Reading the interface between a minibinder and a bacterial isomerase

The starting design is a 67-residue minibinder of four helices, which lays its first, second and fourth against 1-(5-phosphoribosyl)-5-[(5-phosphoribosylamino)methylideneamino] imidazole-4-carboxamide isomerase from Clostridium botulinum. All structures and binding effects here are computed, not measured.

Target sequence: MIILPAIDLKEGKCVRLYQGDFKASKVVAEDPIEVALKFKENGAEYIHIVDLDGALTGQIKNLSIISSIIKTINIPVELGGGIRNLNTIDMLIDAGIERVILGTAALNNRGLVEKAVKKYDKKIAIGIDAKNEKVAINGWLNISSTNYIDFAKEMEKIGIRNIIFTDISKDGTLKGPNLNQLKKLNESVSCNIIASGGIKDIEDLKVIKEMDIYGAIVGKAIYSGNIDLNEAIKIINKESSR

Starting binder sequence: LSDEYAPLFSQDEYIRALRARKQEFEARGGDPEALRGIARIDQLIAALEAADTEENSKQAWRFLTQN

Predicted complex (target, then binder):
Amino acid sequence: MIILPAIDLKEGKCVRLYQGDFKASKVVAEDPIEVALKFKENGAEYIHIVDLDGALTGQIKNLSIISSIIKTINIPVELGGGIRNLNTIDMLIDAGIERVILGTAALNNRGLVEKAVKKYDKKIAIGIDAKNEKVAINGWLNISSTNYIDFAKEMEKIGIRNIIFTDISKDGTLKGPNLNQLKKLNESVSCNIIASGGIKDIEDLKVIKEMDIYGAIVGKAIYSGNIDLNEAIKIINKESSR
Amino acid sequence: LSDEYAPLFSQDEYIRALRARKQEFEARGGDPEALRGIARIDQLIAALEAADTEENSKQAWRFLTQN
């Protein structure tokens, strides 16, 4: 199982959202390159990045620092948040992003997903945000009638190979992941499933690994010290049954 | 490193981002998806202008990051 430590960028710095709540943040590191190097030194094989300025505006705002991270660490980087058009996807792939994550734009613009997958294949991933097995849309005030598994199957048919799954009630918490929704999703599609939200400790990572989940994004638990990244990667790799 | 939390974005920053996103939807020329997006944005802006609440900002953020 791949462990992806998370970096949230605002104004060229690493931030952490207050309990996953976007209303407040604090700077946790002045230099994102040093954070990424520390993650690599601790054994990370992939980094998850969110451009919070880009997510607000729909325009990439931290491209210079993201490019510097990629060149410095020489390990795969994925990026999500507010990516809505092919020109932005082209720019990110040209900068060396290994995986571009499309959110609910994939539900609202299937043509974009089809074009992106045709051009970039496995470098296009989908983020599925769900509550009570339904895909959330339009700022989460509209829970769609779309079942998250049905949506994942449609993305699989388009050629999506990687799905990041977030239970919106768990995002940015230390309350543990939604194991039932993860299990059902992983059993329903052949895509690689990457768990996101609520991971609190190494025991959560062990449970997710035993479910044959492809990867896990870990943010708050690393910065709070609930997870020692080096120890977690060693334990997860040592206990490999696959 | 500072332990002090600060607001991620101001109410005015959310409204400006929503207005910019609305213009992008308007440029698509009235397809049903763009019209739903415009209607939702108008709703979000009205809520933010009526009250600077945590819930209103949360809804604006989630819309902007997913659309």

The binder's first helix runs along target residues 22 to 26, with L8 against target L17 and F22. Binder F9, Y14, A17 and W61 gather around target L56, binder E24 forms a salt bridge with target R84, and the binder's tail reaches target T104 and N108. Each mutant is compared with the baseline, the best design so far.

With E33D, would the modelled binder hold the target more firmly? Prediction: no, about as firmly as before. In the third helix, glutamate rests on target N108, while the shorter aspartate only grazes it. The salt bridge from binder E24 also goes, so neither contact seems decisive here. The edit is set aside.

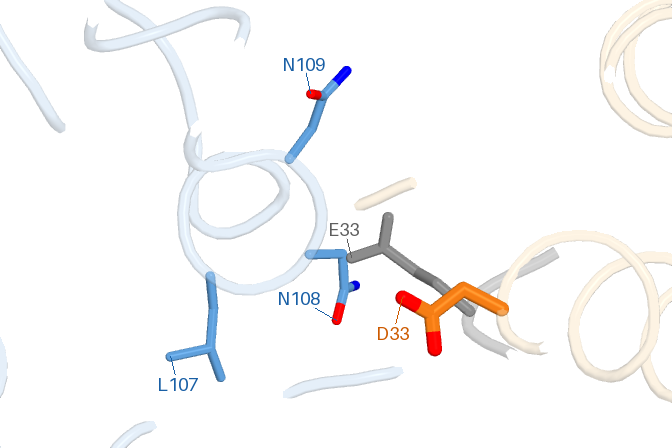
E33D near target L107, N108 and N109, with the old side chain gray, the new one orange and target residues blue. Here and below, any dashes link polar atoms that lie close in one sampled model; the discussion ignores those that don't recur across predictions.

Which is expected to bind more tightly, Y14F or the baseline? Prediction: the Y14F mutant. Both rings pack against target L56 from the second helix, but phenylalanine lacks the hydroxyl, which may suit a greasy neighbour better. The first helix also gains backbone hydrogen bonds with target F22 and S25. Y14F becomes the baseline.

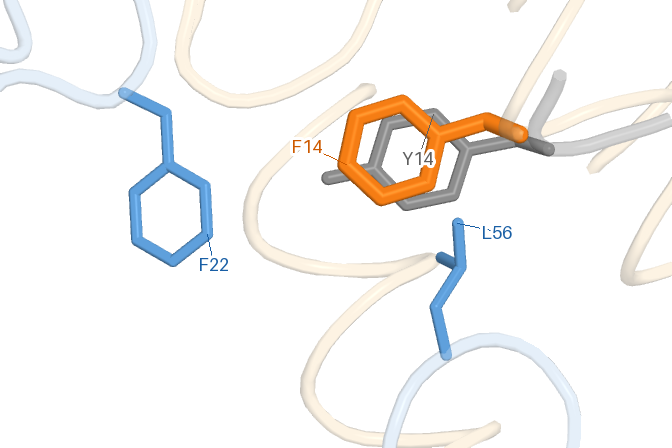
Y14F with target F22 and L56.

In the model, does P7A+E33D+T53S tighten or loosen the complex? Prediction: it tightens it. The binder shifts, and where its proline lay against target K23, alanine meets the nonpolar L17 and F22. Binder D33 only brushes target W140, and position 53 remains marginal. Binder S2 now engages target D171, while Y5 trades several packing contacts for a hydrogen bond to target D8. A reseated first helix may explain the gain, but no single edit can claim it. All three are carried forward.

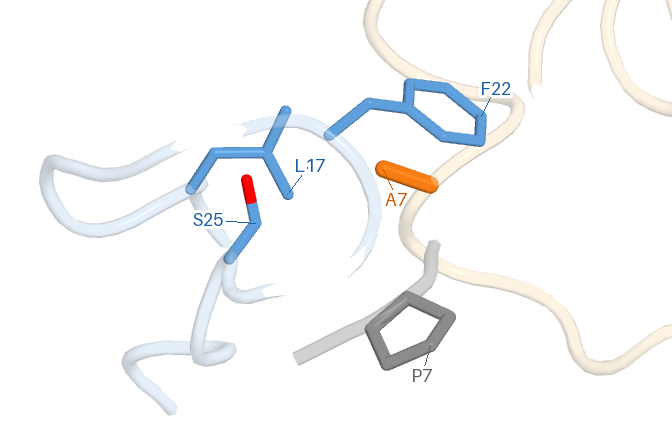
P7A with target L17, F22 and S25, the old binder laid onto the new pose.

Which way does predicted binding move with R21Q? Prediction: downward. This second-helix arginine sits near target R84, so removing a like charge might seem helpful. Yet glutamine finds no lasting contact. Arginine's reach and hydrogen-bonding ability may outweigh the repulsion, and R21 stays.

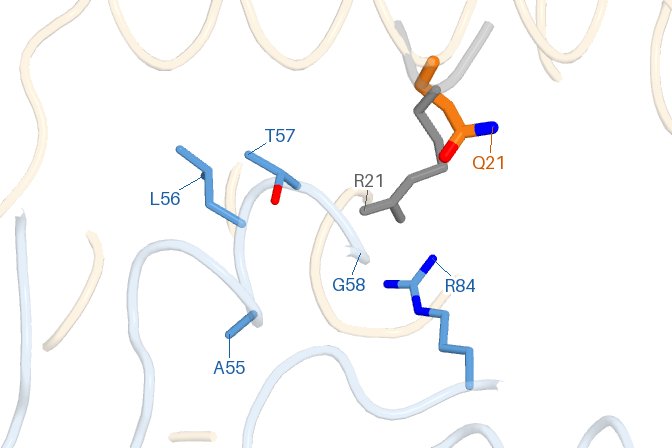
R21Q with target A55, L56, T57, G58 and R84.

Does L8P do anything to modelled binding? Prediction: not really. At the end of the first helix, leucine packs against target V15, L17 and V27 and hydrogen-bonds through its backbone to K10. Proline packs against K10 and L17, and new contacts elsewhere may make up the difference. The baseline keeps leucine.

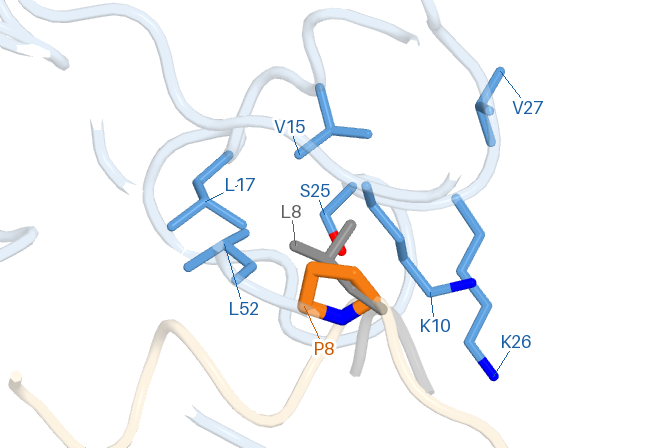
L8P with target K10, V15, L17 and V27 among its neighbours.

Would L64S give a firmer hold in the model? Prediction: no, a far weaker one. In the baseline, this fourth-helix leucine lies against target L56. Small, polar serine loses that contact, and binder A6 and A7 come away from target F22. The leucine probably helps seat the whole binder, and it is retained.

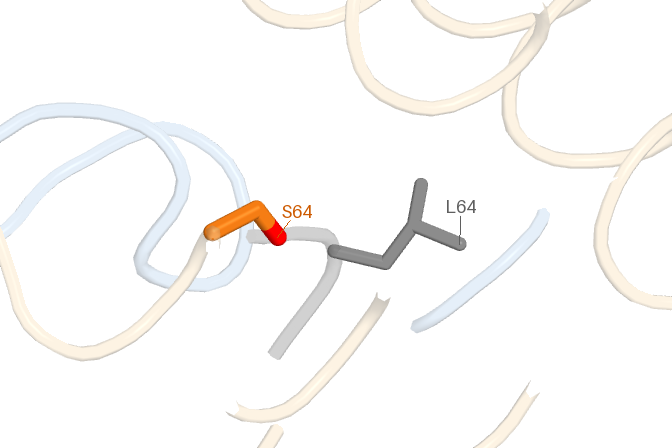
L64S, the old binder laid onto the new pose, with no target residue close enough to draw.

Between A7G and the baseline, which has the tighter computed binding? Prediction: neither; they look equivalent. Glycine gives up alanine's packing against target L17 and F22 but makes a backbone hydrogen bond with target A24. The exchange appears even, and alanine remains.

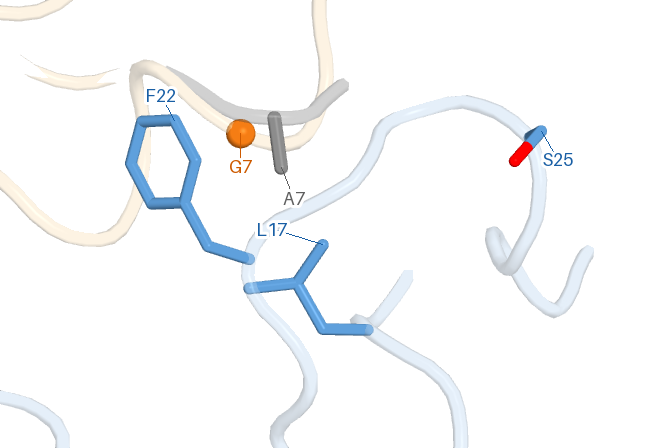
A7G with target L17, F22 and S25.

Does L1E+E4S+A6K tighten or loosen the modelled complex? Prediction: it loosens it greatly. Binder L1 had packed against target V50 and L52, and A6 against target F22; their charged replacements find no stable partners. Position 4 is peripheral before and after. The pose moves, and the hydrogen bonds to target D171 and D8 disappear. Charge may fit these nonpolar surfaces poorly, though this mutant cannot apportion the blame. None of the edits is kept.

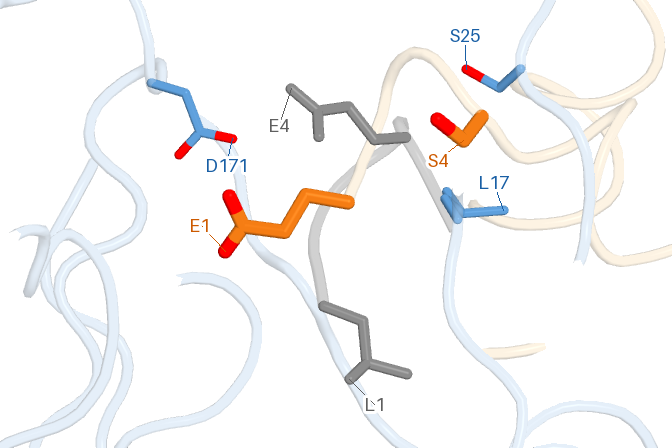
L1E and E4S with target L17, S25 and D171, the old binder laid onto the new pose.

What is the direction of any predicted change with R40A? Prediction: there is no clear change. Arginine in the third helix lies against target W140, and alanine no longer reaches it. Arginine often pairs well with an aromatic ring, but this contact seems dispensable. The baseline stands.

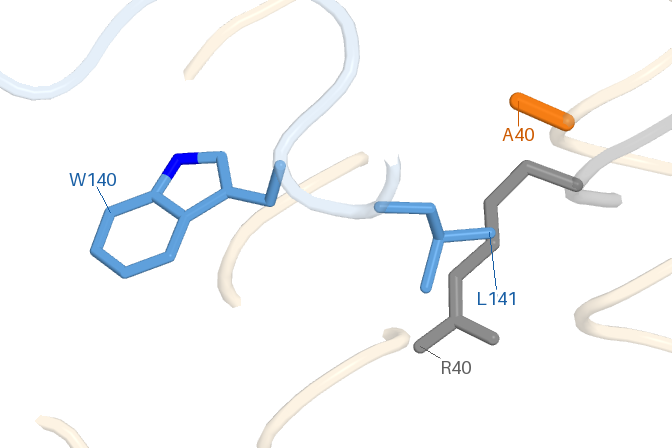
R40A with target W140 and L141.

Does L8V+F9T+L64F affect computed binding at all? Prediction: yes, it weakens it severely. The original residues cover target V15, L17, V27, L52 and L56. The edits shrink two nonpolar side chains and enlarge a third, plausibly spoiling that fit. The model cannot place this mutant reliably, so there are no new contacts to interpret, and it is dropped.

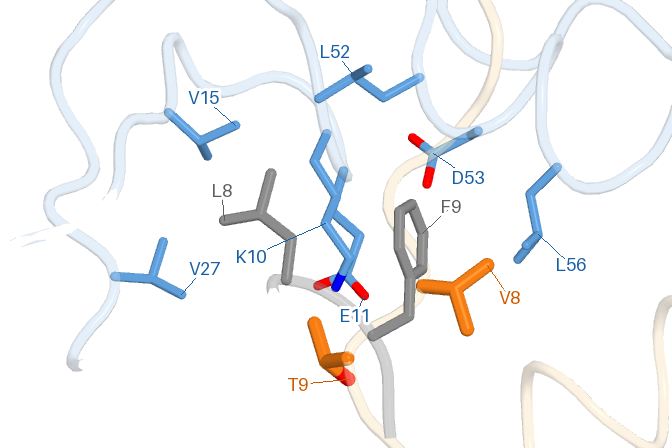
L8V and F9T with target residues including K10, V15, V27, L52 and L56, the mutant laid onto the earlier pose.

Would the binder be expected to grip more firmly with A7V? Prediction: no, about as firmly. Valine keeps alanine's contact with target L17 and exchanges F22 for S25. With glycine also tolerated, this position seems undemanding among small side chains. Alanine stays.

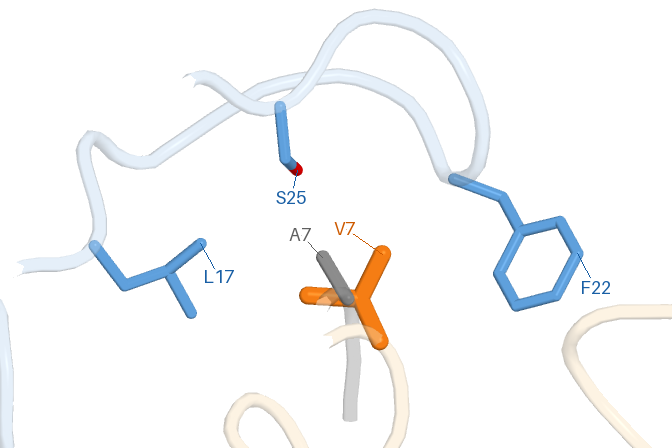
A7V with target L17, F22 and S25.

Compare L1E alone with the baseline: which binds more tightly in the model? Prediction: neither. The terminal residue loses its packing against target V50 and L52 and puts a negative charge near target D129, while binder F25 picks up target W140. A chain end may adjust easily. The damage from L1E+E4S+A6K therefore probably involves the other edits, alone or in combination. L1 is retained.

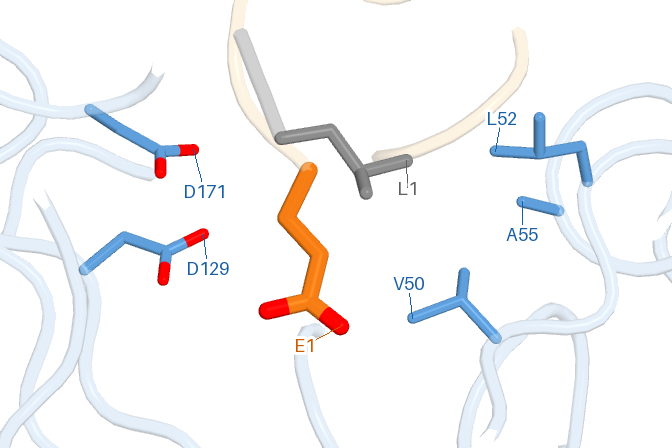
L1E with target V50, L52, A55, D129 and D171.

Is the computed complex tighter or looser with F9Q? Prediction: much looser. From the loop after the first helix, phenylalanine packs against target K10, L52 and L56. With polar glutamine, the model finds no trustworthy placement. The ring looks like a hydrophobic anchor, which also fits the result for the mutant containing F9T. F9 stays.

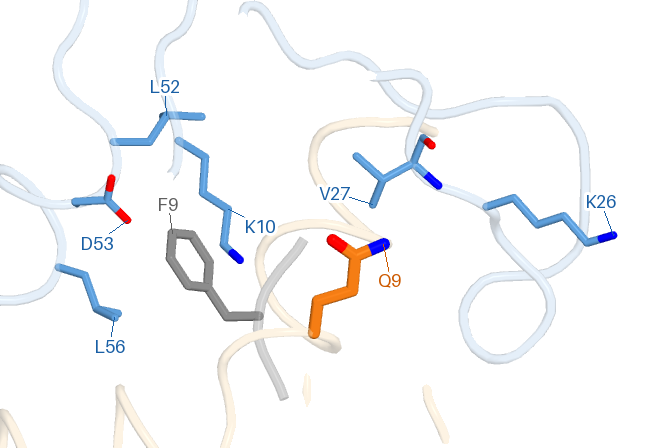
F9Q with target residues including K10, L52 and L56, the mutant laid onto the earlier pose.

Where does A17P+R21I+R62M take predicted binding? Prediction: sharply downward. Proline still touches target L56 as alanine did, but may distort the second helix. Isoleucine loses the arginine's place near target R84, and methionine merely skims target N138 from a previously idle position. Binder A6 and S57 also leave target F22. R21Q makes position 21 a suspect, but the effects cannot be separated, and all three edits are discarded.

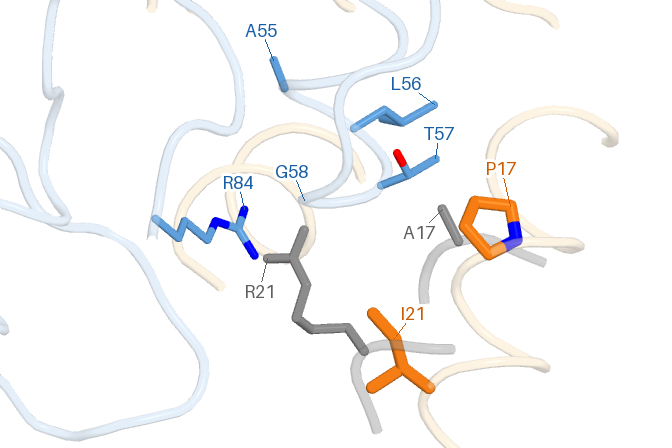
R21I and A17P with target A55, L56, T57, G58 and R84.

Does D52E make any difference to modelled binding? Prediction: yes, it strengthens it. This loop residue loses a backbone hydrogen bond with target K23, and glutamate makes no persistent contact. Farther off, binder L1 gains a backbone hydrogen bond with target D129, and Q66 packs against target T104. The local contacts do not explain the gain. D52E joins the baseline.

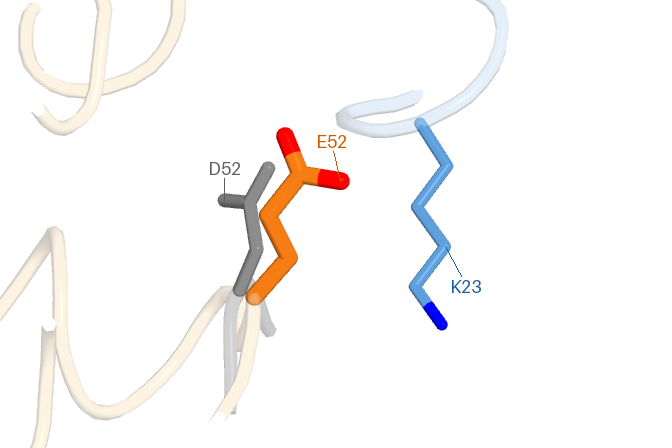
D52E with target K23.

Would E26Q+E52D+Q66T hold the target more firmly in the model? Prediction: no, about as firmly as before. Binder position 26 stays off the interface, and the restored D52 hardly touches target K23. Threonine at 66 preserves both the packing against target T104 and the backbone hydrogen bond with N108. Since reversing D52E costs nothing evident in this company, its benefit may depend on context. The baseline is unchanged.

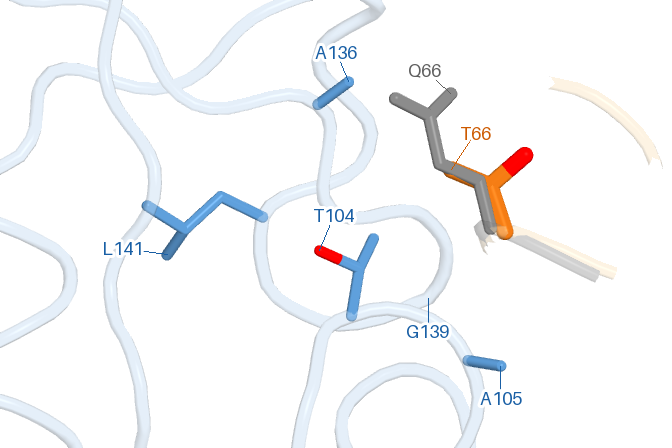
Q66T with target T104, A105, A136, G139 and L141.

Which is predicted to bind more tightly, F14S or the baseline? Prediction: the baseline. Serine loses the ring's contact with target L56, and binder Q66 slips off target T104. Taken with Y14F, this suggests that the position favors a large side chain without a polar tip. Phenylalanine is kept.

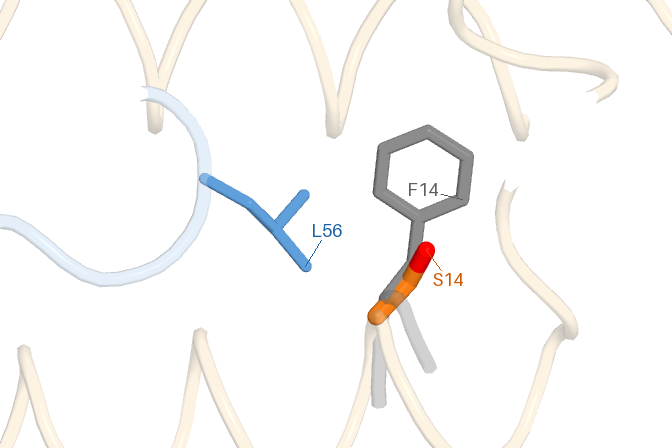
F14S with target L56.

Does L64Y tighten or loosen the complex in the model? Prediction: it loosens it considerably. Tyrosine still packs against target L56, but binder R21 loses a hydrogen bond to the backbone of target T57, and binder T65 leaves target A55. The bulky ring may disturb its neighbours. Since serine also fares poorly, the site seems to need leucine's size as well as its nonpolar character, and L64 stays.

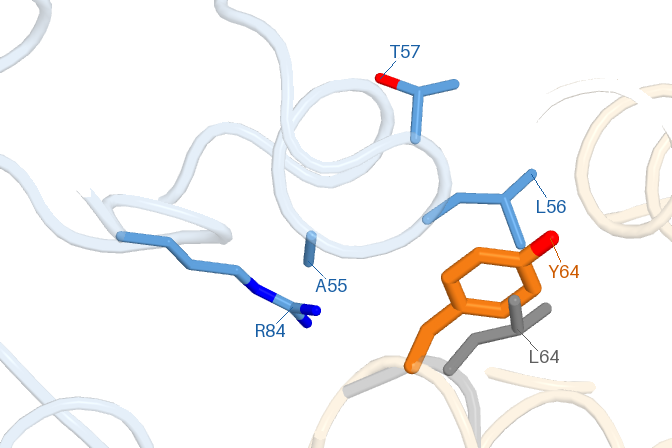
L64Y with target A55, L56, T57 and R84.

The best design overall carries P7A+Y14F+E33D+D52E+T53S. It is predicted to bind far better than the starting design, and its interface is modelled with confidence.

Final binder sequence: LSDEYAALFSQDEFIRALRARKQEFEARGGDPDALRGIARIDQLIAALEAAESEENSKQAWRFLTQN

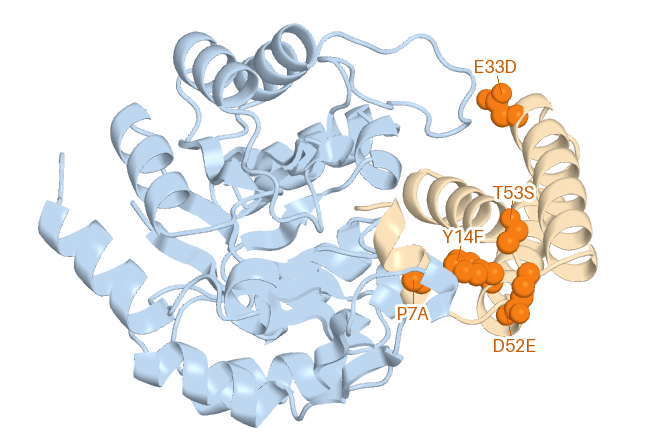
The final complex, with the target pale blue, the binder pale orange and side chains that differ from the start as orange spheres.

What does this target want from a binder? The predictions favor a nonpolar collar around target L56, made of binder F9, F14, A17, W61 and L64. The clearest preferences are phenylalanine over glutamine at 9, phenylalanine over tyrosine or serine at 14, and leucine over serine or tyrosine at 64. Beside the collar they favor arginine at binder position 21, which hydrogen-bonds to the backbone of target T57 despite the nearby positive charge of R84.

In the favored pose, binder A6 and A7 lie against target F22, while binder S2 and Y5 hydrogen-bond to target D171 and D8. Binder positions 1, 7, 8, 33 and 40 tolerate the single edits tried. The predictions argue against small or polar residues at 9, 14 and 64, and against extra bulk at 64. Less certainly, because these edits came in groups, they also argue against lysine at 6 and proline within the second helix.